An arginine projects from a strand of the target, the only side chain expected to carry a full positive charge in a site that also holds two tryptophans and several acidic loop residues. The target is a UBP-type domain-containing protein from Actinomycetota, and the sequence may cover just one domain.

Target sequence: MRRARRREHNPAPRTCEHLDAEVPEPQPLTPGQCQECEEDGENNWAHLRMCMACGHVGCCDSSPHQHATKHFQQTGHPVMRSAEPGESWRWCYIDHRVG

Starting binder, a nanobody (VHH): EVQLVESGGGLVQPGGSLRLSCAASGRTFSTYSLAWYRQAPGKGRELVAGISSRGGTDYADSVKGRFTISRDNAKNTLYLQMNSLRPEDTAVYYCAAGDFYLDTIYGPESYMYQYWGQGTLVTVSS

This is the structural model for those sequences.
Amino acid sequence: MRRARRREHNPAPRTCEHLDAEVPEPQPLTPGQCQECEEDGENNWAHLRMCMACGHVGCCDSSPHQHATKHFQQTGHPVMRSAEPGESWRWCYIDHRVG
Amino acid sequence: EVQLVESGGGLVQPGGSLRLSCAASGRTFSTYSLAWYRQAPGKGRELVAGISSRGGTDYADSVKGRFTISRDNAKNTLYLQMNSLRPEDTAVYYCAAGDFYLDTIYGPESYMYQYWGQGTLVTVSS
């Protein structure tokens, strides 16, 4: 569950335990393709993201269907990484942090 | 808290040029990633161009070679120079800023940007 933003005297933590966890990087389940777009016969994604818990590859939020975010909404898996060549950044959907 | 205000939008004929500005206030944004997004009627918001805190730039394919993003950290201002405008460039243009750095720029999702302007309308029409 996403923590609601509110006024507090104790600001949000500077670190993210989900990004700091040392888990093995999974193999991408559908390298170079958005899994759900391919199942629907579509290939109009902008960029790809990979779930760091399970290797799901889904399209980014600039894409028509936003399957990477939908995967987070369905599974709760907190961390995705860019699946674009030459990129290594990650995002925590729960803590809203880049790593 | 950063506040962003866009200016420079307007009506222009196809083939024309406009320069958009986005003035930031509240704090300096020299360490922020910045971007221009646009939203045409009935469509989702799309990335137009991004510029990192270290000066790296990237562009949507539809605007490459026609648009140039730049930043002036001393003036706390982001710019978008738009040349060779087409009717399909008609949209509300938004500037966005986020307190992060990515070493490649194809990736920032719109929800990573913490601050957004109100938008400035660009209409390209004969």

All structures and binding effects here are inferred by computation, not observed in experiments. Numbering is sequential along each chain and follows no antibody scheme.

The starting binder engages through CDR3. Its Glu109 forms a salt bridge with that arginine, Arg49, while its Phe100, Leu102, Tyr111 and Met112 cover a patch made of target Trp89, Trp91 and Val98. Binder Thr104 and Tyr106 meet target Glu87 and His47, respectively. Each step mutates the baseline, the best binder so far.

## Step 1: p.Phe100Tyr

With p.Phe100Tyr, the binder is predicted to bind less avidly than the baseline. Phe100 rests against target Val98, whereas tyrosine finds no lasting partner. The pose shifts, and new contacts, including a hydrogen bond from binder Asp58 to target His47, do not compensate. The added hydroxyl may suit this nonpolar spot poorly.

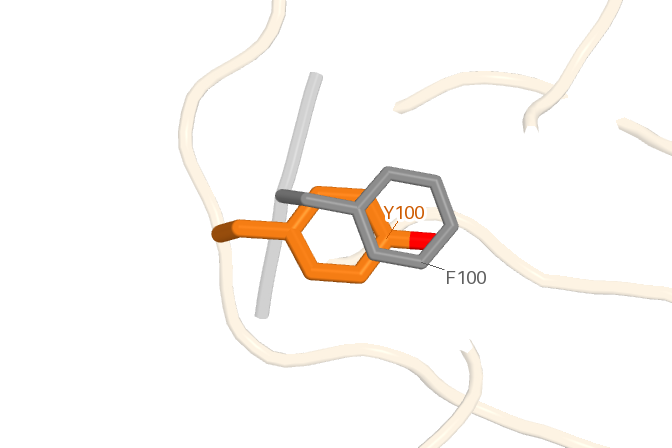
Close-up of p.Phe100Tyr with the old binder laid onto the new pose, the old side chain gray and the new orange; target residues, blue in close-ups, are too distant to appear. In every panel, a dashed line is a polar contact in that particular model; only those that persist from model to model count as bonds in the text.

## Step 2: p.Tyr106Leu

The change is p.Tyr106Leu, and the modelled hold on the target is neither noticeably tighter nor looser, so the baseline stands. Tyr106 lies against target His47, which leucine only grazes. In the shifted pose, binder Thr104 gains contact with target Trp89 while binder Phe100 leaves target Val98, changes that may offset each other.

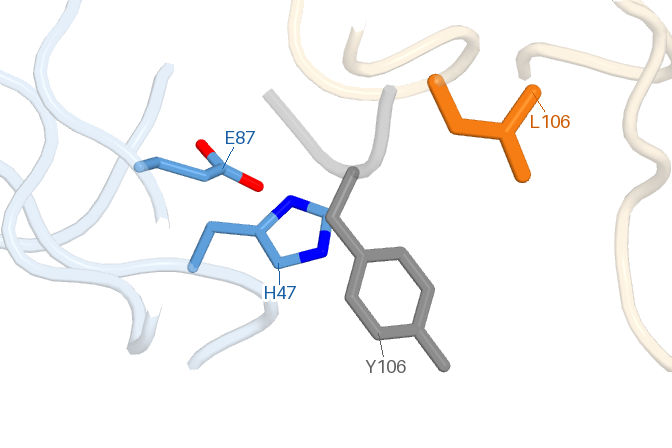
The p.Tyr106Leu mutation with target His47 and Glu87.

## Step 3: p.Leu102Tyr

The binder with p.Leu102Tyr is predicted to underperform the baseline by a wide margin. Leu102 nestles against target Trp89 and Val98, but the tyrosine variant cannot be placed reliably. Its long, rigid side chain is probably too large for that space.

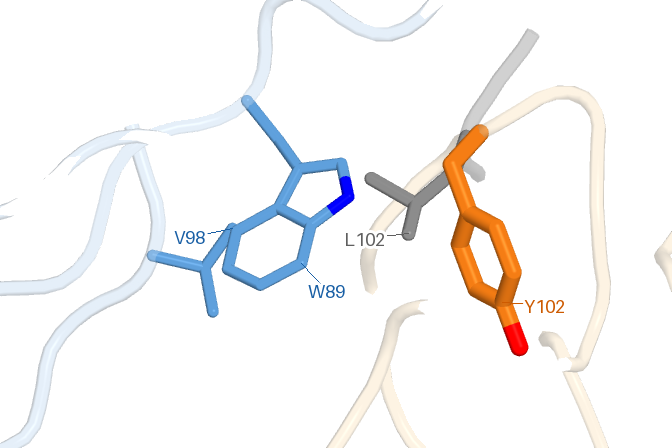
The p.Leu102Tyr mutation with target Trp89 and Val98.

## Step 4: p.Leu102Gly

For p.Leu102Gly, the computed standing is below the baseline. Glycine leaves nothing to fit against target Trp89 and Val98, which likely explains the decline. The pose moves, bringing binder Met112 onto Val98 but breaking the hydrogen bond between binder Thr104 and target Glu87.

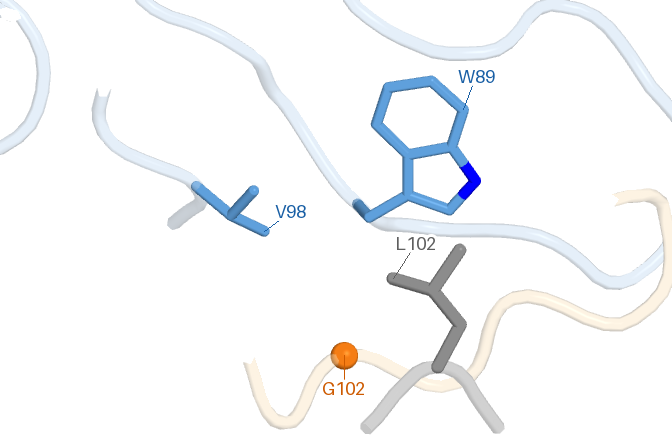
The p.Leu102Gly mutation with target Trp89 and Val98.

## Step 5: p.Glu109Leu

With p.Glu109Leu, the binder is expected to bind far less avidly. On the target, Glu109 pairs with Arg49, touches Cys60 and hydrogen-bonds to the Asp61 backbone. Leucine can make neither polar interaction, a plausible reason why no dependable pose emerges.

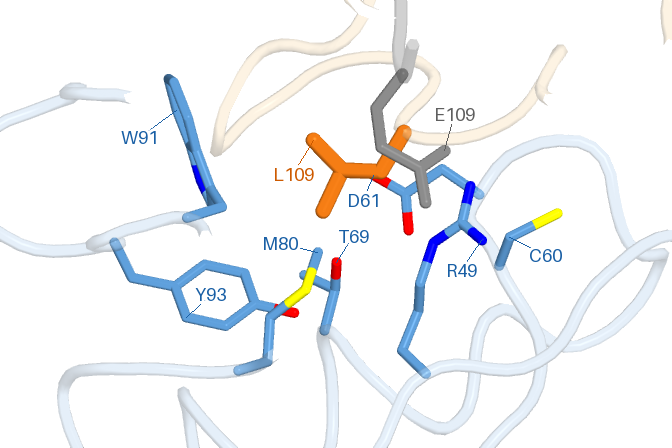
The p.Glu109Leu mutation amid target residues including Arg49, Cys60 and Asp61.

## Step 6: p.Met112Ile

The change is p.Met112Ile, and the predicted hold is much looser. Met112 lies across target Trp89 and Trp91, whereas the variant has no convincing placement. Methionine's flexible, sulfur-bearing chain suits aromatic faces, and isoleucine, branched near the backbone, may be unable to follow them.

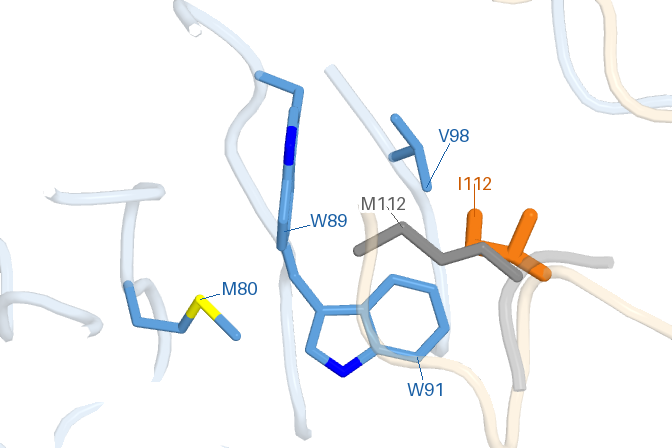
The p.Met112Ile mutation with target Met80, Trp89, Trp91 and Val98.

## Step 7: p.Met112Leu

The binder with p.Met112Leu falls far short of the baseline in the predictions. Methionine's fit against target Trp89 and Trp91 again gives way to an uncertain pose. Since both branched replacements fare badly, reach and shape seem to matter beyond hydrophobicity alone.

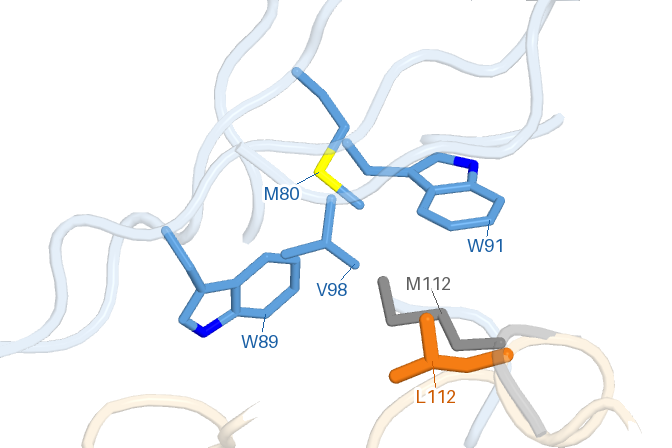
The p.Met112Leu variant laid onto the earlier design's pose, with target Met80, Trp89, Trp91 and Val98.

## Step 8: p.Tyr111Ile

For p.Tyr111Ile, the computed standing is far below the baseline. Tyr111 leans on target Asp61 and Trp91, and no reliable arrangement is found with isoleucine. A short aliphatic group probably cannot replace the ring's broad, flat surface.

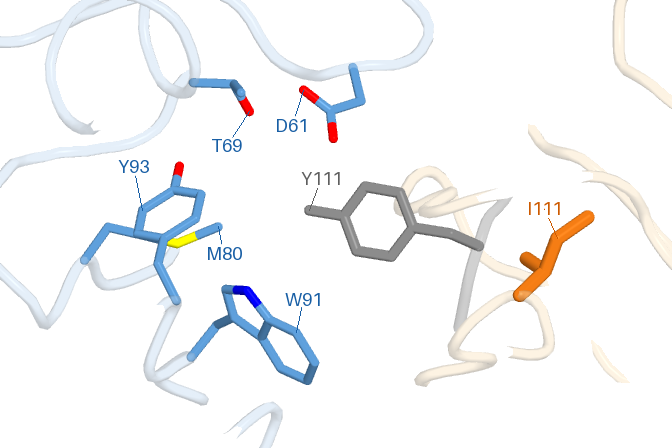
The p.Tyr111Ile mutation amid target residues including Asp61, Trp91 and Tyr93.

## Step 9: p.Pro108Ala

With p.Pro108Ala, the binder is predicted to bind much less avidly. Pro108 has no persistent target contact, yet the alanine variant lacks a trustworthy pose. Contacts do not explain this; proline may hold CDR3 in a shape that presents neighbouring Glu109.

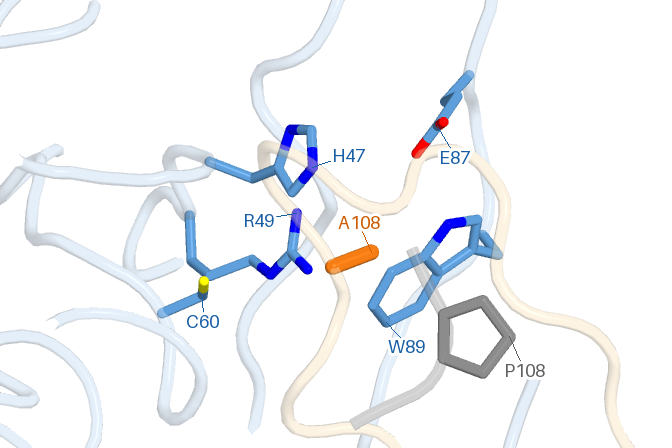
The p.Pro108Ala variant laid onto the earlier design's pose, with target residues including His47, Arg49 and Trp89.

## Step 10: p.Leu102Ile

The change is p.Leu102Ile, and the modelled hold is much tighter, making this the new baseline. Isoleucine keeps leucine's contacts with target Trp89 and Val98, and binder Tyr111 now also reaches target Tyr93. Together with the glycine and tyrosine results, this suggests a space for a medium-sized nonpolar side chain, where isoleucine's branching fits better or steadies the loop.

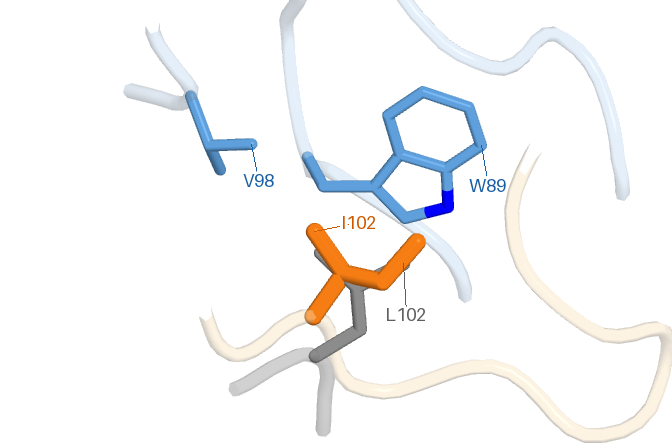
The p.Leu102Ile mutation with target Trp89 and Val98.

## Step 11: p.Tyr101Asp

The binder with p.Tyr101Asp is expected to underperform the baseline, which now carries Ile102. Tyr101 only brushes target Val98, and aspartate makes no stable contact. So little packing is lost that the cost may instead come from adding negative charge near a rather acidic site.

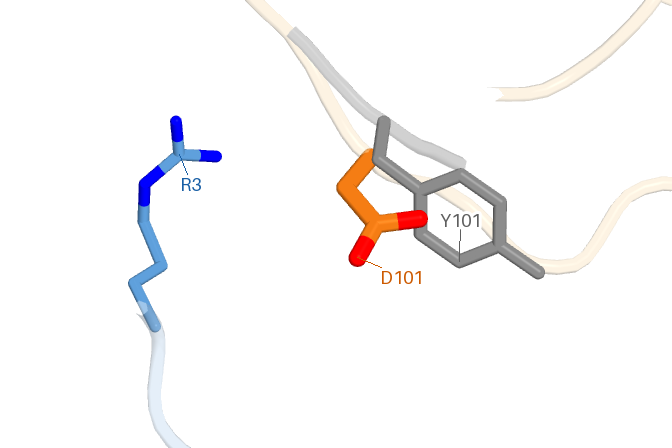
The p.Tyr101Asp mutation with target Arg3.

## Step 12: p.Thr104Asn

For p.Thr104Asn, the predicted standing is below the baseline. Threonine hydrogen-bonds to target Glu87, while asparagine merely rests against it. Losing that bond is the likely cost, even though binder Glu109 gains packing with target Asp61 and their negative charges no longer sit close.

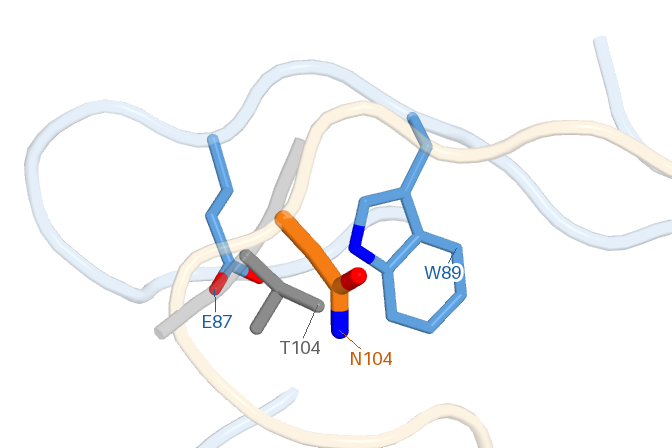
The p.Thr104Asn mutation with target Glu87 and Trp89.

## Step 13: p.Ser110Ala

With p.Ser110Ala, the binder is predicted to bind much as before, and serine stays. Neither residue engages the target steadily, so the hydroxyl appears dispensable. The like charges of binder Glu109 and target Asp61 separate, without evident benefit.

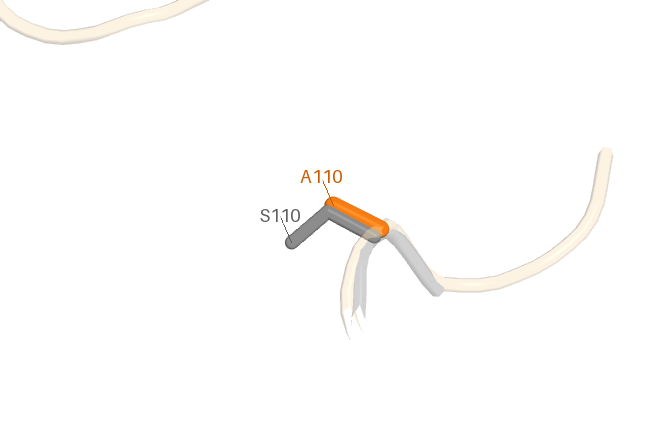
The p.Ser110Ala mutation, with no target residue near enough to draw.

## Step 14: p.Tyr111Trp

The change is p.Tyr111Trp, and the computed hold is far looser. Tyrosine contacts target Asp61, Trp91 and Tyr93; tryptophan trades Tyr93 for Met80 and adds a hydrogen bond to Asp61. Binder Met112 also reaches target Val98, but binder Glu109 loses its bond to the Asp61 backbone. The larger ring may disturb that anchor, outweighing the new contacts.

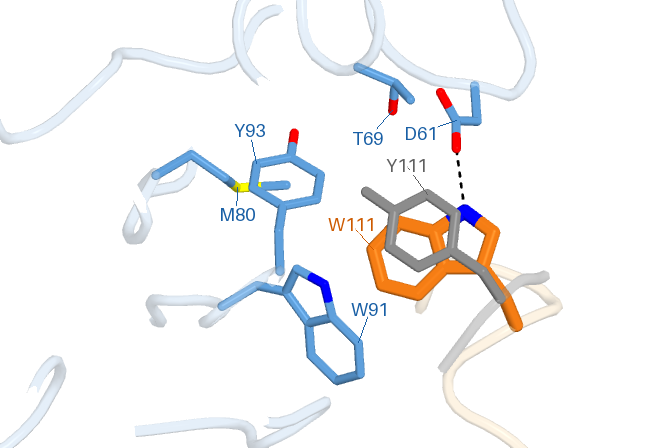
The p.Tyr111Trp mutation amid target residues including Asp61, Met80, Trp91 and Tyr93.

## Step 15: p.Thr104Gly

The binder with p.Thr104Gly is predicted to trail the baseline. Glycine hardly reaches target Glu87, and threonine's hydrogen bond to it disappears. Asparagine loses the same bond, which points to the hydroxyl as the useful feature.

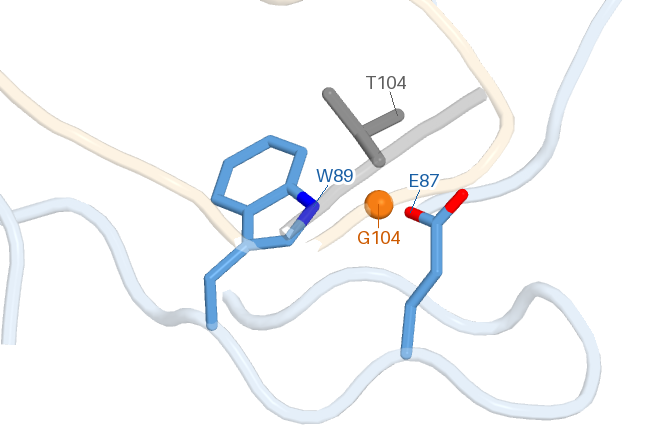
The p.Thr104Gly mutation with target Glu87 and Trp89.

## Step 16: p.Tyr101Trp

For p.Tyr101Trp, the computed standing is about level with the baseline, and the mutation is not kept. Both rings only skim target Val98, so this peripheral position seems to accept extra aromatic bulk more readily than aspartate.

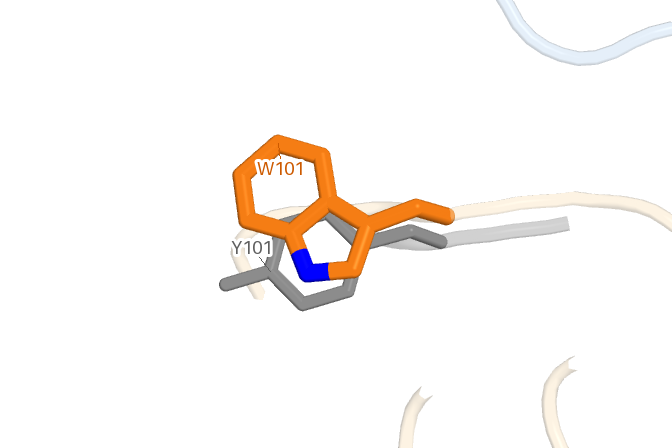
The p.Tyr101Trp mutation, with no target residue near enough to draw.

## Step 17: p.Tyr106Lys

With p.Tyr106Lys, the binder is expected to bind less avidly. In this baseline Tyr106 sits against target His47 and Glu84, and lysine touches both too, so the contacts leave the decline unexplained. Given the earlier tolerance of leucine, the position may prefer an uncharged, largely hydrophobic side chain.

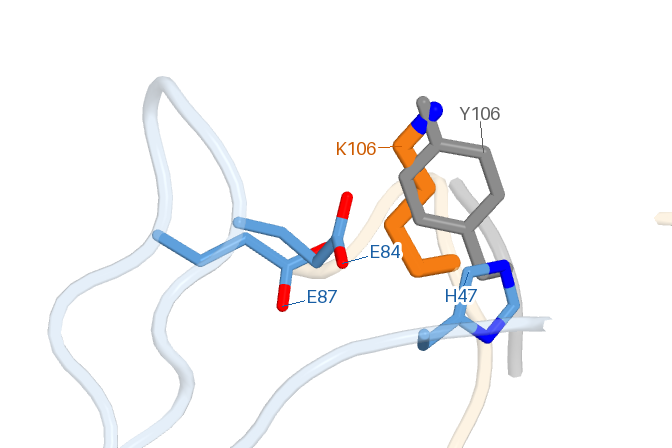
The p.Tyr106Lys mutation with target His47, Glu84 and Glu87.

## Step 18: p.Asp58Asn

The change is p.Asp58Asn, and the predicted hold is much tighter, so the mutation is kept. This CDR2 position has no steady target contact before or after. Elsewhere, binder Ile105 settles against target Gly86 and Glu87, while binder Tyr111 leaves target Tyr93. Removing a negative charge may ease repulsion from the target's acidic loop, though no direct contact establishes this.

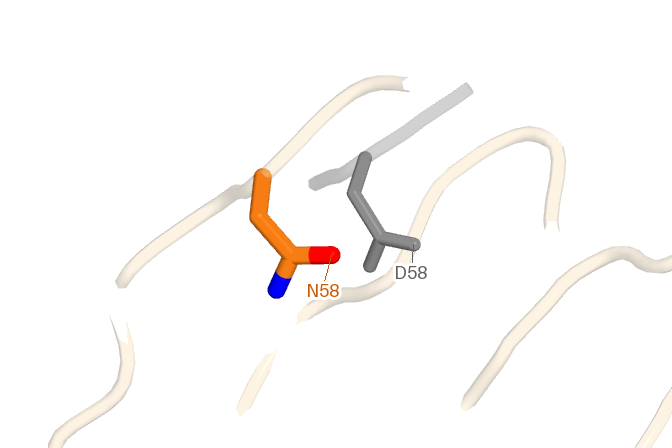
The p.Asp58Asn mutation, with no target residue near enough to draw.

## The resulting design

The best design overall carries p.Asp58Asn/p.Leu102Ile. It is predicted to bind far better than the starting nanobody, and its interface is modelled with confidence.

Final sequence: EVQLVESGGGLVQPGGSLRLSCAASGRTFSTYSLAWYRQAPGKGRELVAGISSRGGTNYADSVKGRFTISRDNAKNTLYLQMNSLRPEDTAVYYCAAGDFYIDTIYGPESYMYQYWGQGTLVTVSS

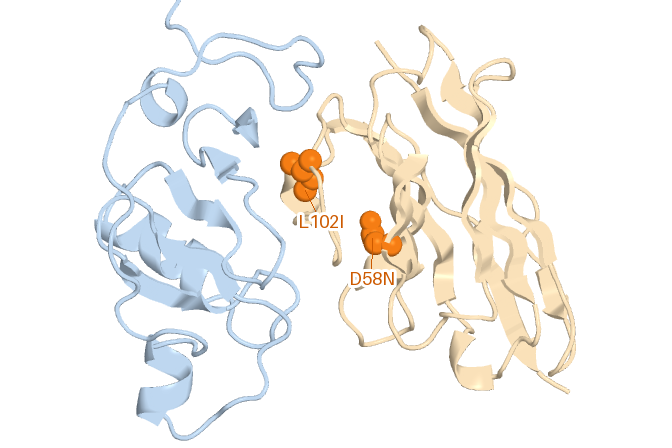
The whole final complex, with the target pale blue, the binder pale orange and the p.Asp58Asn/p.Leu102Ile side chains as orange spheres.

## What the target wants

The predictions favor a CDR3 closely fitted to target Trp89, Trp91 and Val98: phenylalanine at binder position 100, isoleucine at 102, tyrosine at 111 and methionine at 112. They also favor two polar anchors, binder Glu109 for target Arg49 and the Asp61 backbone, and binder Thr104 for target Glu87. Binder Pro108 and Asn58 are preferred despite lacking steady contacts, perhaps for loop shape and charge balance.

The binder has some latitude for tryptophan at 101, leucine at 106 and alanine at 110. The predictions argue against tyrosine at 100, a ring or glycine at 102, isoleucine or tryptophan at 111, and branched side chains at 112. They likewise discourage removing either polar anchor or the proline, and placing aspartate at 58 or 101 or lysine at 106.